The target is a YARHG domain-containing protein from Treponema.

Target sequence: MSSFPSFSIYPEFINYNFRQGLKVYSTDSNEWQFYYYDRIQQKYVQDENATSEELEQIHGSPDFFAEAGIDYTKLERPLLPADLEDFSKAALRIWRNAVYARHGRTFKSEDLQALFNEYAWYKPDNEYTDDKLTDIDRANIKLIQEFEQK

Starting binder sequence: SMSKEEKLREDLKEVLKEYGFEDEEFLEELIEIAKNSNKLEAVIKIADVAEKKGFYNYKGLTKLAYVVLKYKAQ

Predicted structure:
């Protein structure tokens, strides 16, 4: 007889409302709640506007690679399809935006801004324009976008 | 026969190794979280520590969370 436990909470990491985070089901309340990383507060916070009914219908990406292993120095050269094959859509979104972040772009997306603010190499530049992008950058953006859309 | 804590450590280490993130400080923080937090607090703190360490793999985070929840269900 299998002895798999029944848990009182069930976390699932999802993308919701353009935020990467986790939804948690509690058997005590029969409700889903969503938590996302707030880059300004530098911690996970509850999204009090997310409803249990919305969250129940949203399922996480089936697979993410370790974003902790993203080597941003690879963006200095043309990427190959092999560099991108094992990354989730969520990781690919981070890779694509890192091309811009390496040149100091600021982001309206709070999750991206907070993420890049954690990296020592990220230097926000109020005078950023897309003219800072090289031909290598533009090719990398295009390739990442193609994998993101698969 | 392993103690609960020894099993927790072994299972956490195996997940970290699977995702190429062998960090002894991270491992010790995960064990501390498991021992000293309730279930919901533990999951959120795991996500907090992982973010600070740069461990962004959601599949790996989910595995770490369920290892801890299994430990706490005993």
């Amino acid at each position: 007889m299998s002895s798999f436990p029944s848990f009182s909470i069930y976390p699932e990491f999802i993308n919701y409302n353009f935020r990467q985070g986790l939804k948690v089901y509690s058997t005590d309340s029969n409700e889903w709640q969503f938590y996302y990383y707030d880059r300004i507060q530098q911690k996970y916070v509850q999204d009090e506007n997310a409803t249990s009914e919305e969250l129940e219908q949203i399922h996480g990406s089936p697979d993410f690679f370790a974003e902790a292993g993203i080597d941003y120095t690879k963006l200095e050269r043309p990427l190959l399809p092999a560099d991108l094959e094992d990354f989730s859509k969520a990781a690919l979104r981070i890779w694509r935006n890192a091309v811009y972040a390496r040149h100091g772009r600021t982001f309206k997306s709070e999750d991206l801004q907070a993420l890049f603010n954690e990296y020592a190499w990220y230097k926000p530049d109020n005078e950023y324009t897309d003219d800072k992008l090289t031909d290598i950058d533009r090719a990398n953006i295009k390739l990442i976008q193609e994998f993101e859309q698969k | 026969s392993m103690s609960k804590e020894e099993k927790l450590r072994e299972d956490l280490k195996e997940v970290l190794k699977e995702y190429g993130f062998e960090d002894e400080e991270f491992l010790e923080e995960l064990i501390e979280i498991a021992k000293n937090s309730n279930k919901l607090e533990a999951v959120i703190k795991i996500a907090d520590v992982a973010e600070k360490k740069g461990f962004y793999n959601y599949k790996g985070l989910t595995k770490l969370a369920y290892v801890v929840l299994k430990y706490k269900a005993q």

All structures and effects on binding described here are computed by a model, and none has been measured.

The first mutant, K4P+K17E, alters two lysines in binder helix 1, neither in steady contact with the target. It is indistinguishable from the starting design by the score and is not kept. Pro4 and Glu17 also stay clear of the target, which probably explains the tolerance, although binder Lys70 gains a contact with target Phe7.

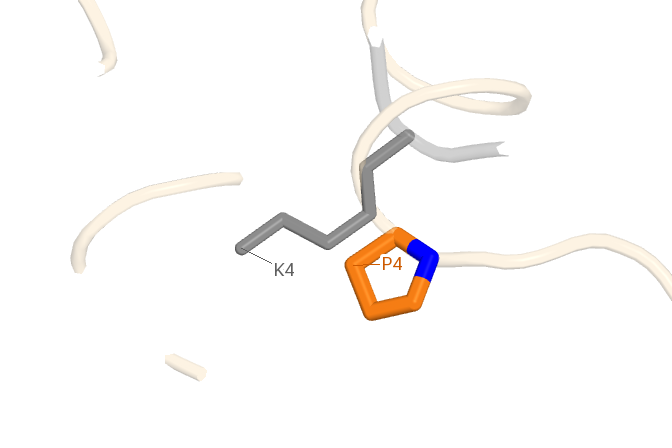
K4P, with no target residue near enough to draw; close-ups show old side chains in gray, new ones in orange and target residues in blue. The close-ups each come from a single predicted structure, whose polar contacts are dashed; only those that persist from model to model count as bonds in the text.

In D48N+Y58F, Asp48 in binder helix 3 lies against target Lys43 and hydrogen-bonds to the Tyr44 backbone, while Tyr58 in helix 4 touches target Phe13 and hydrogen-bonds to Gln20. The mutant is a better predicted binder and becomes the best design so far. Asn48 keeps the aspartate's contacts without its charge. Phe58 gives up the hydrogen bond but meets target Phe13, Ile14, Asn15, Gln20 and Pro62. The pose shifts, bringing binder Gly20 and Phe21 against target Asp111, and binder Glu22 near the like-charged target Glu110. The broader packing may help, but neither mutation is isolated.

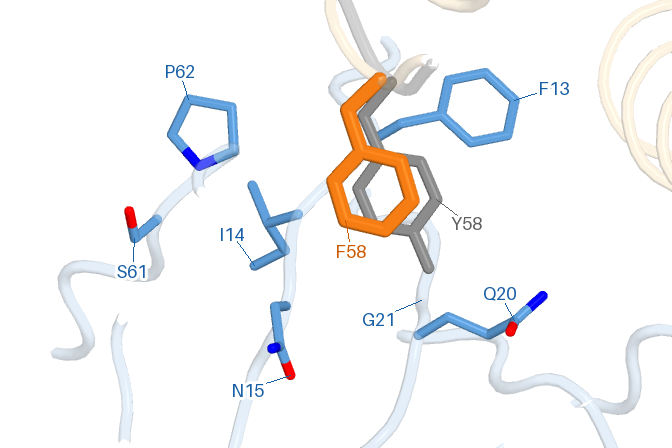
Y58F beside target Phe13, Ile14, Asn15, Gln20 and Pro62.

Y56D+K70S replaces binder loop residue Tyr56, which in this pose rests on target Gln20, Phe64, Ala90, Ala91 and Ile94, and Lys70, which rests on target Phe7. The pair is predicted to destabilize the complex. Asp56 finds no steady partner, Ser70 only grazes Phe7, and the binder moves away from target Asp111. A new salt bridge from binder Glu51 to target Arg39 apparently cannot offset the lost packing.

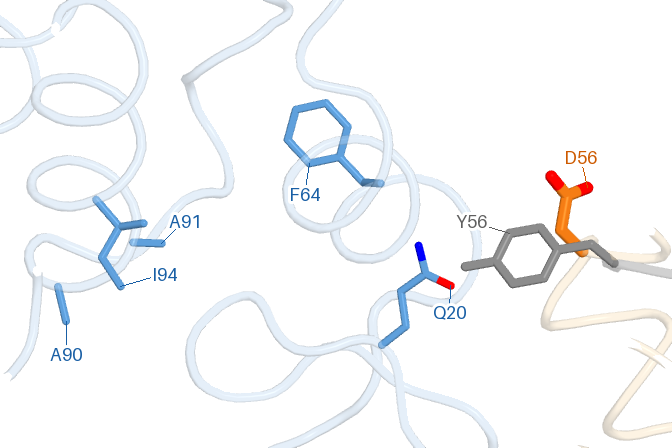
Y56D with target Gln20, Phe64, Ala90, Ala91 and Ile94.

F58N+Y66Q exchanges two helix 4 aromatics for amides. Phe58 occupies the patch around target Phe13, and Tyr66 covers target Phe7, Tyr10 and Pro11 and hydrogen-bonds to the Pro11 backbone. By the score, the mutant is inferior. In a shifted pose, Asn58 hydrogen-bonds to target Asn15 and Gln20, but Gln66 retains only Tyr10. The added polar bonds seem a poor trade for rings on this largely nonpolar surface.

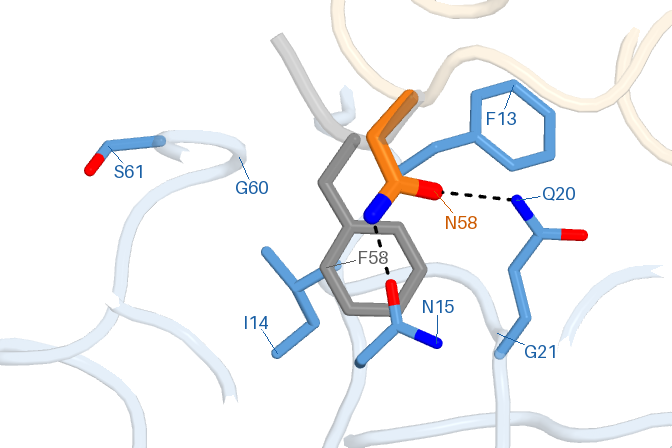
F58N with target Phe13, Ile14, Asn15 and Gln20.

E18D+T62V changes Glu18 in binder helix 1, which brushes target Ala114, and Thr62 in helix 4, which hydrogen-bonds to the backbone of target Phe13. The result is a poorer predicted binder. Asp18 has no steady contact, Val62 only skims target Pro11 and Phe13, and the pose moves. Valine resembles threonine in shape but lacks the hydroxyl, so the missing hydrogen bond is a plausible cause.

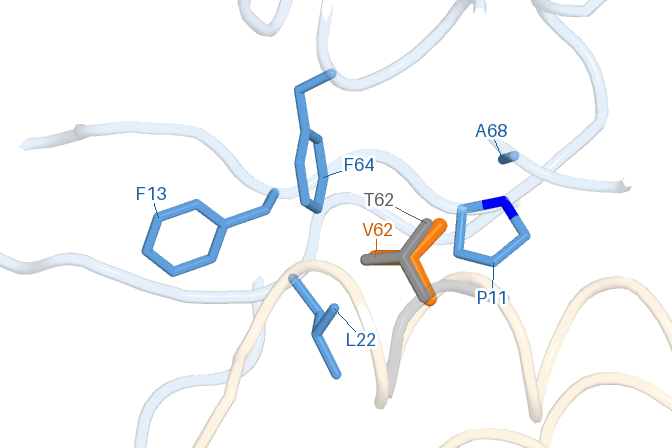
T62V near target Pro11, Phe13 and Leu22.

E51F+T62K changes Thr62 again, along with Glu51 in binder helix 3, which hydrogen-bonds to target Gln20, Ser88 and the Ala90 backbone and leans on Tyr37. This mutant is far inferior by the score, and the model cannot place it reliably, leaving no contacts to interpret. Phenylalanine cannot make the glutamate's hydrogen bonds, and lysine may be too long for the threonine's site.

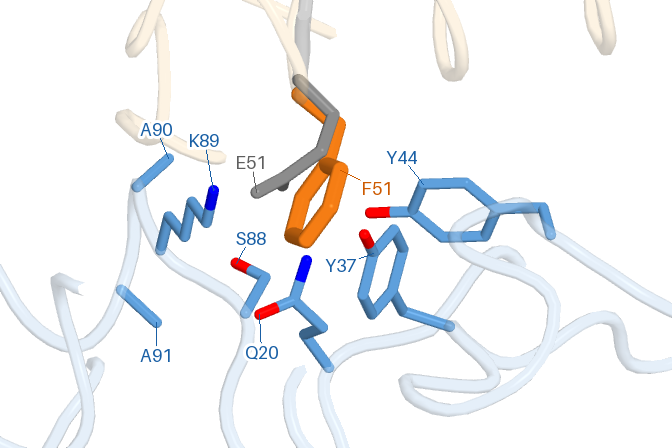
E51F overlaid on the earlier pose, with target Gln20, Tyr37, Ser88 and Ala90.

K39R+L40N falls near the start of binder helix 3, where Lys39 hydrogen-bonds to target Ser8 and touches Ile9, and Leu40 sits on target Ile9, Val24 and Tyr35. It is predicted to destabilize the complex severely, and its placement is uncertain. Arginine preserves the charge, so suspicion falls more on the polar asparagine, which would face a hydrophobic strand surface.

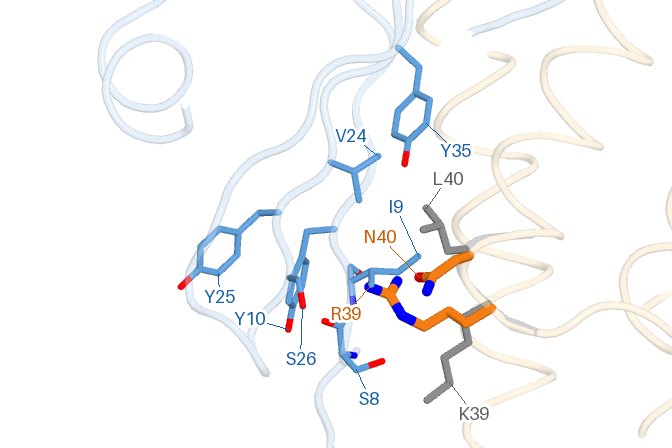
K39R and L40N overlaid on the earlier pose, with target Ser8, Ile9, Val24 and Tyr35.

A47V+E51L alters helix 3 at Ala47, which nestles against target Phe13 and Tyr44, and at the hydrogen-bonding Glu51. The mutant is a much poorer predicted binder, with no dependable pose. A branched valine may crowd the two target rings, while leucine would leave the glutamate's polar partners unsatisfied.

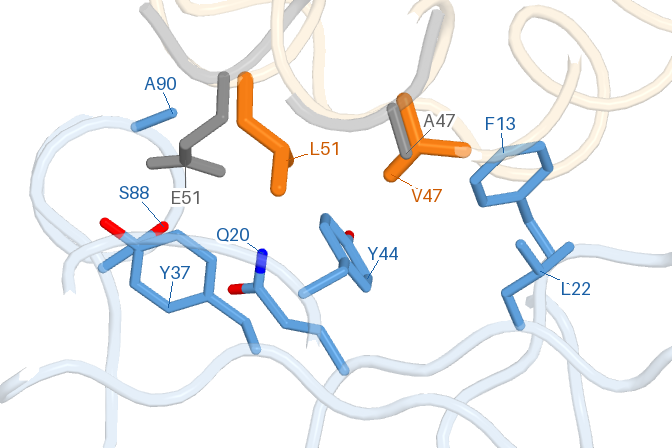
A47V and E51L overlaid on the earlier pose, with target Phe13, Gln20, Tyr37 and Tyr44.

E51K+K59D reverses two binder charges, at Glu51 beside target Gln20 and Ser88 and at Lys59 in helix 4, which is marginally in contact with target Glu118. Strong destabilization of the complex is predicted, and no binding mode is well defined. Lysine cannot accept hydrogen bonds as glutamate does, and Asp59 could be repelled by Glu118.

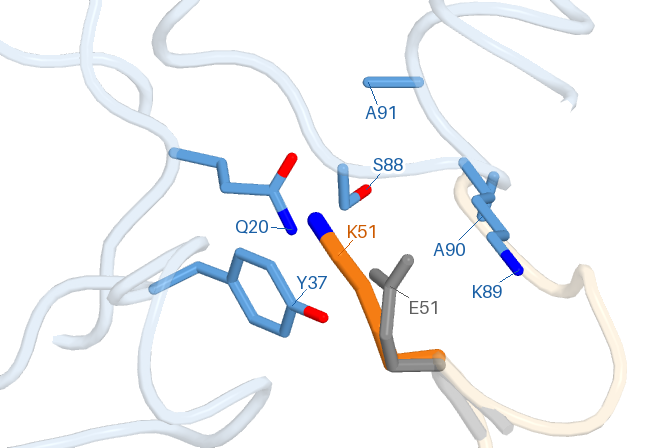
E51K overlaid on the earlier pose, with target Gln20, Tyr37, Ser88 and Lys89.

E51A+L61I removes the Glu51 carboxylate from its polar partners and swaps binder Leu61, which contacts target Phe13, for its isomer. The mutant is inferior by the score. The pose shifts, Ile61 still meets Phe13, and Ala51 keeps target Tyr37 but none of the hydrogen bonds. Their loss is the likelier cause, and would also fit the results with phenylalanine, leucine and lysine here.

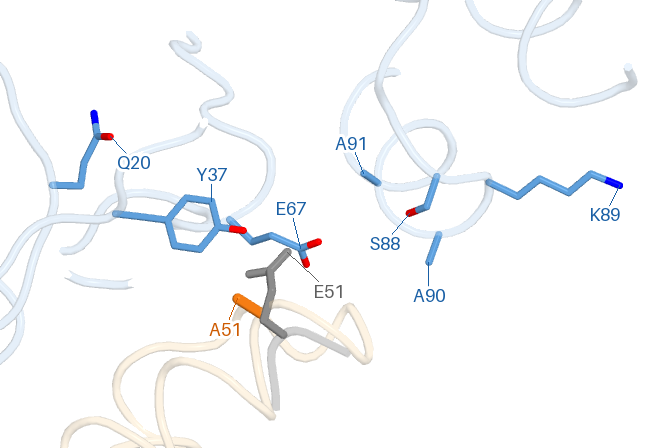
E51A with target Gln20, Tyr37, Ser88 and Ala90.

G20S+L69F changes binder loop residue Gly20, whose backbone hydrogen-bonds to that of target Asp111, and Leu69 in helix 4, which fits among target Phe7, Ile9 and Pro11. Predicted binding is much poorer, and the model settles on no trustworthy arrangement. The ring may overfill the leucine's site, or serine may disfavor a loop conformation open to glycine.

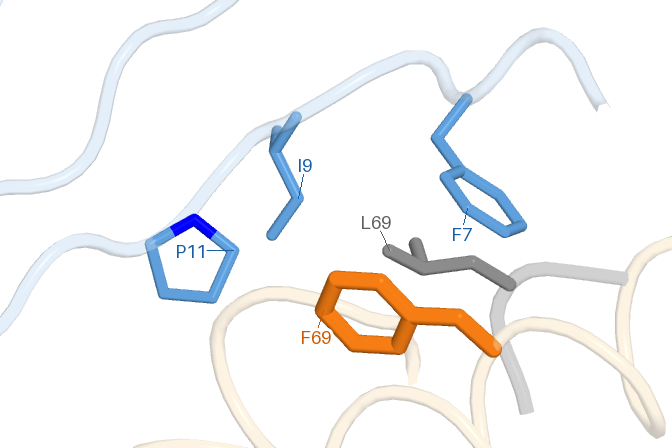
L69F with target Phe7, Ile9 and Pro11.

In Y19H+A47Y, binder Tyr19 lightly touches target Glu110, Asp111, Ala114 and Glu118, and Ala47 faces target Phe13 and Tyr44. The score rates this mutant far inferior, and its docking is unresolved. Since Tyr19 is peripheral, the simpler explanation is that a tyrosine cannot fit where the alanine's methyl group sat.

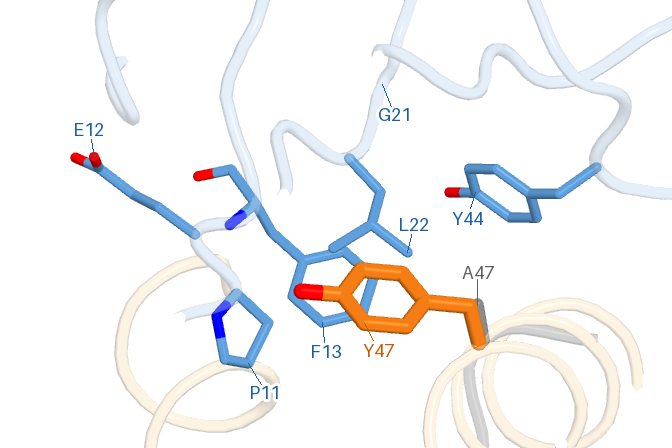
A47Y overlaid on the earlier pose, with target Pro11, Phe13, Leu22 and Tyr44.

A47E+L69H puts polar side chains at two nonpolar binder positions, Ala47 against target Phe13 and Tyr44, and Leu69 against target Phe7, Ile9 and Pro11. The complex is predicted to be greatly destabilized, with no credible pose. Both replacements differ in shape from the originals and would probably be costly to bury.

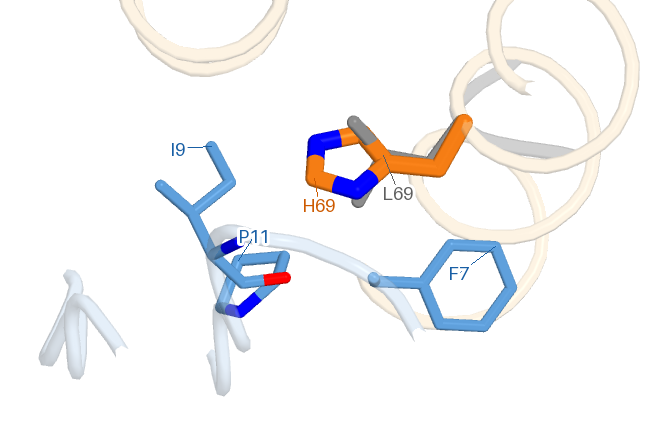
L69H overlaid on the earlier pose, with target Phe7, Ile9 and Pro11.

K39P+A65M replaces binder Lys39, the partner of target Ser8 and Ile9, and Ala65 in helix 4, which scarcely reaches target Pro11 and Phe13. The mutant is a much better predicted binder and becomes the best design so far. Met65 packs against target Pro11, Phe13 and Leu22, plausibly filling space that alanine left empty. Pro39 keeps Ile9 without the Ser8 hydrogen bond, at a helix start where proline is usually well accommodated. As the pose shifts, binder Val43 gains target Ile9, binder Phe58 gains target Phe64, and the contacts near target Asp111 disappear.

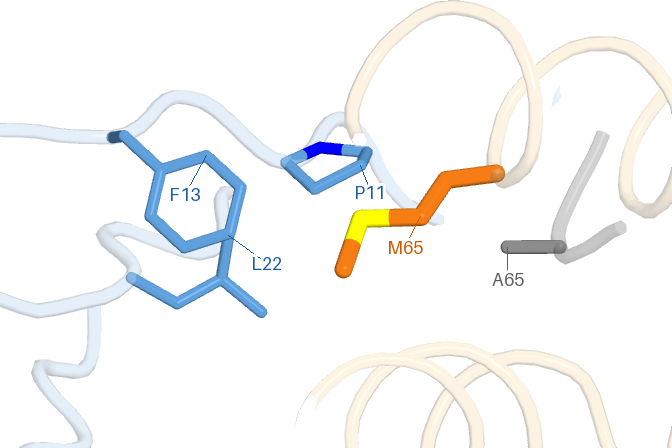
A65M with target Pro11, Phe13 and Leu22.

On this new background, L40Y+A47S alters binder Leu40, lying on target Val24 and Tyr35, and Ala47, now touching only target Tyr44. The mutant is far inferior by the score and cannot be positioned with confidence. Tyrosine may be too bulky for the leucine's site, and even serine's small hydroxyl may be unwelcome at position 47.

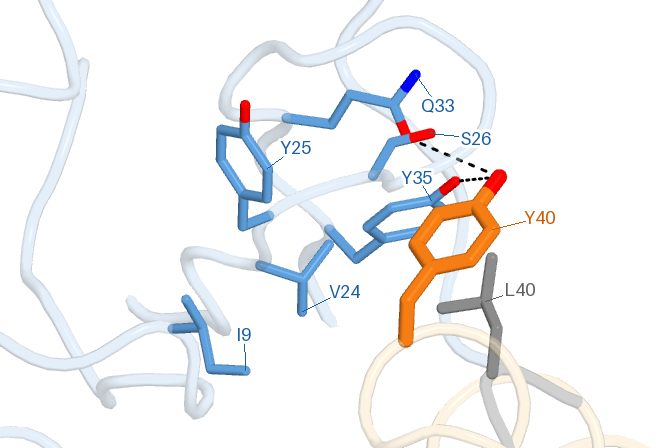
L40Y with target Ile9, Val24, Gln33 and Tyr35.

K52E+F58Y reverses the charge of binder Lys52, which has no steady target partner, and restores tyrosine at Phe58, now against target Phe13, Gln20 and Phe64. Predicted binding is essentially unchanged, and the mutant is not kept. Glu52 remains out of contact, while Tyr58 holds the same partners and adds target Phe65. In this pose, the ring seems to matter more than the hydroxyl.

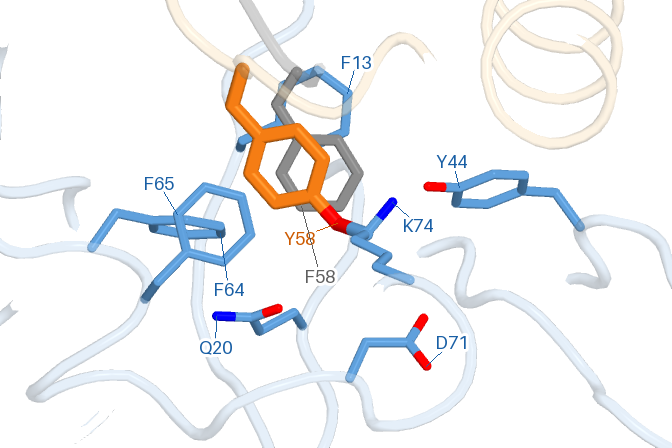
F58Y with target Phe13, Gln20, Phe64 and Phe65.

A47P+K59N changes binder Ala47, next to target Tyr44, and Lys59, which now has no steady contact. The pair is predicted to destabilize the complex greatly. Pro47 still touches Tyr44 and Asn59 remains free, while binder Phe58 loses target Phe64 and binder Val43 gains target Pro11. These small changes do not explain so large an effect, but a proline in mid-helix could strain helix 3.

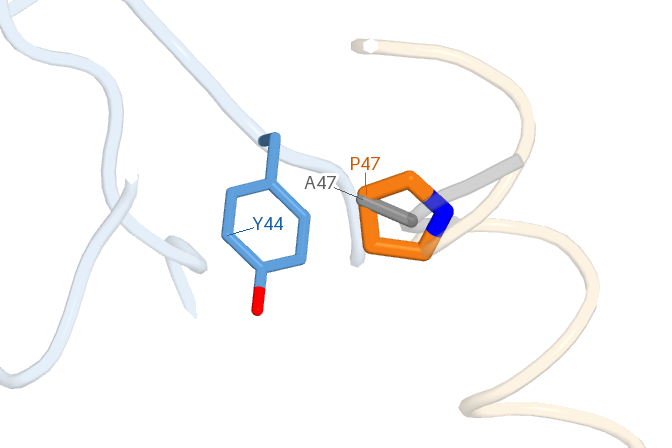
A47P beside target Tyr44.

Y56K+M65A replaces binder Tyr56, no longer in steady contact, and returns Met65, lodged against target Pro11, Phe13 and Leu22, to alanine. A much poorer predicted binder results. Lys56 has no steady partner, Ala65 only brushes Pro11, and the pose shifts, with binder Glu18 and Tyr19 reaching target Ala120 and Tyr119. This points to methionine as the main source of the earlier gain, though an effect of Y56K cannot be excluded.

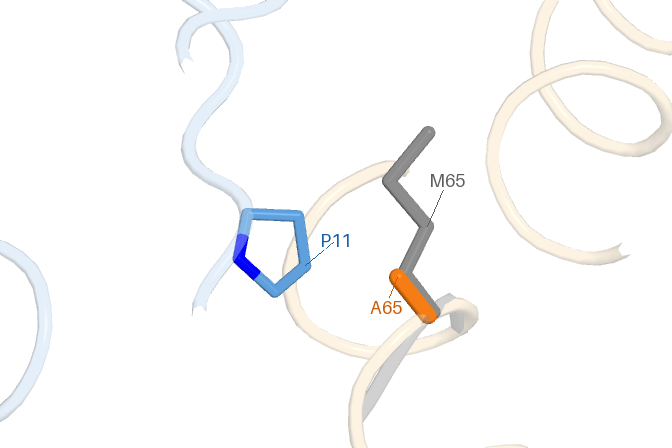
M65A beside target Pro11.

K59R+L61V makes conservative changes in binder helix 4, at the unpaired Lys59 and at Leu61 on target Phe13. The mutant is level with the best design so far by the score and is not kept. Arg59 grazes target Pro62 and Phe65, Val61 retains Phe13, and binder Phe58 loses target Phe64. A smaller aliphatic residue appears sufficient at position 61.

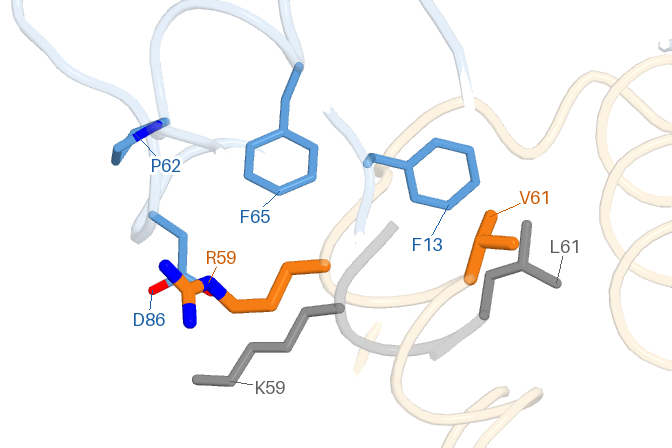
K59R and L61V with target Phe13, Pro62 and Phe65.

The best design overall is K39P+D48N+Y58F+A65M, which is far superior to the starting design by the score and has a confidently modelled interface.

Final binder sequence: SMSKEEKLREDLKEVLKEYGFEDEEFLEELIEIAKNSNPLEAVIKIANVAEKKGFYNFKGLTKLMYVVLKYKAQ

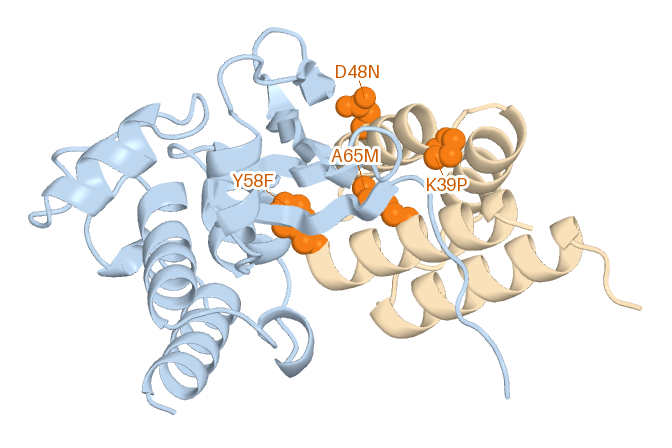
The final complex, with the target in pale blue, the binder in pale orange and side chains that differ from the start as orange spheres.

The predictions favor a binder whose helices 3 and 4 cover the target's hydrophobic strand surface and neighboring Phe7 with closely fitted side chains. In helix 4, this means methionine at 65 against target Pro11, Phe13 and Leu22, phenylalanine or tyrosine at 58 and an aliphatic residue at 61 on target Phe13, and Tyr66 and Leu69 over target Phe7 and Pro11. In helix 3, it means Leu40 on target Val24 and Tyr35, alanine at 47 against target Tyr44, and Asn48 hydrogen-bonded to that residue's backbone, with Pro39, Val43 and Ile44 completing the packing. Glu51 and Thr62 are worth retaining, although their hydrogen bonds belong to an earlier pose.

Because the mutations come in pairs, individual assignments remain inferences. On that basis, the predictions disfavor enlarging or adding polarity to Ala47, placing proline in mid-helix, putting polar or aromatic residues at 40 or 69, and trading away the side chains at 58, 65 and 66 for small or polar ones. Changes at positions away from the target, such as 4, 17 and 52, make little predicted difference.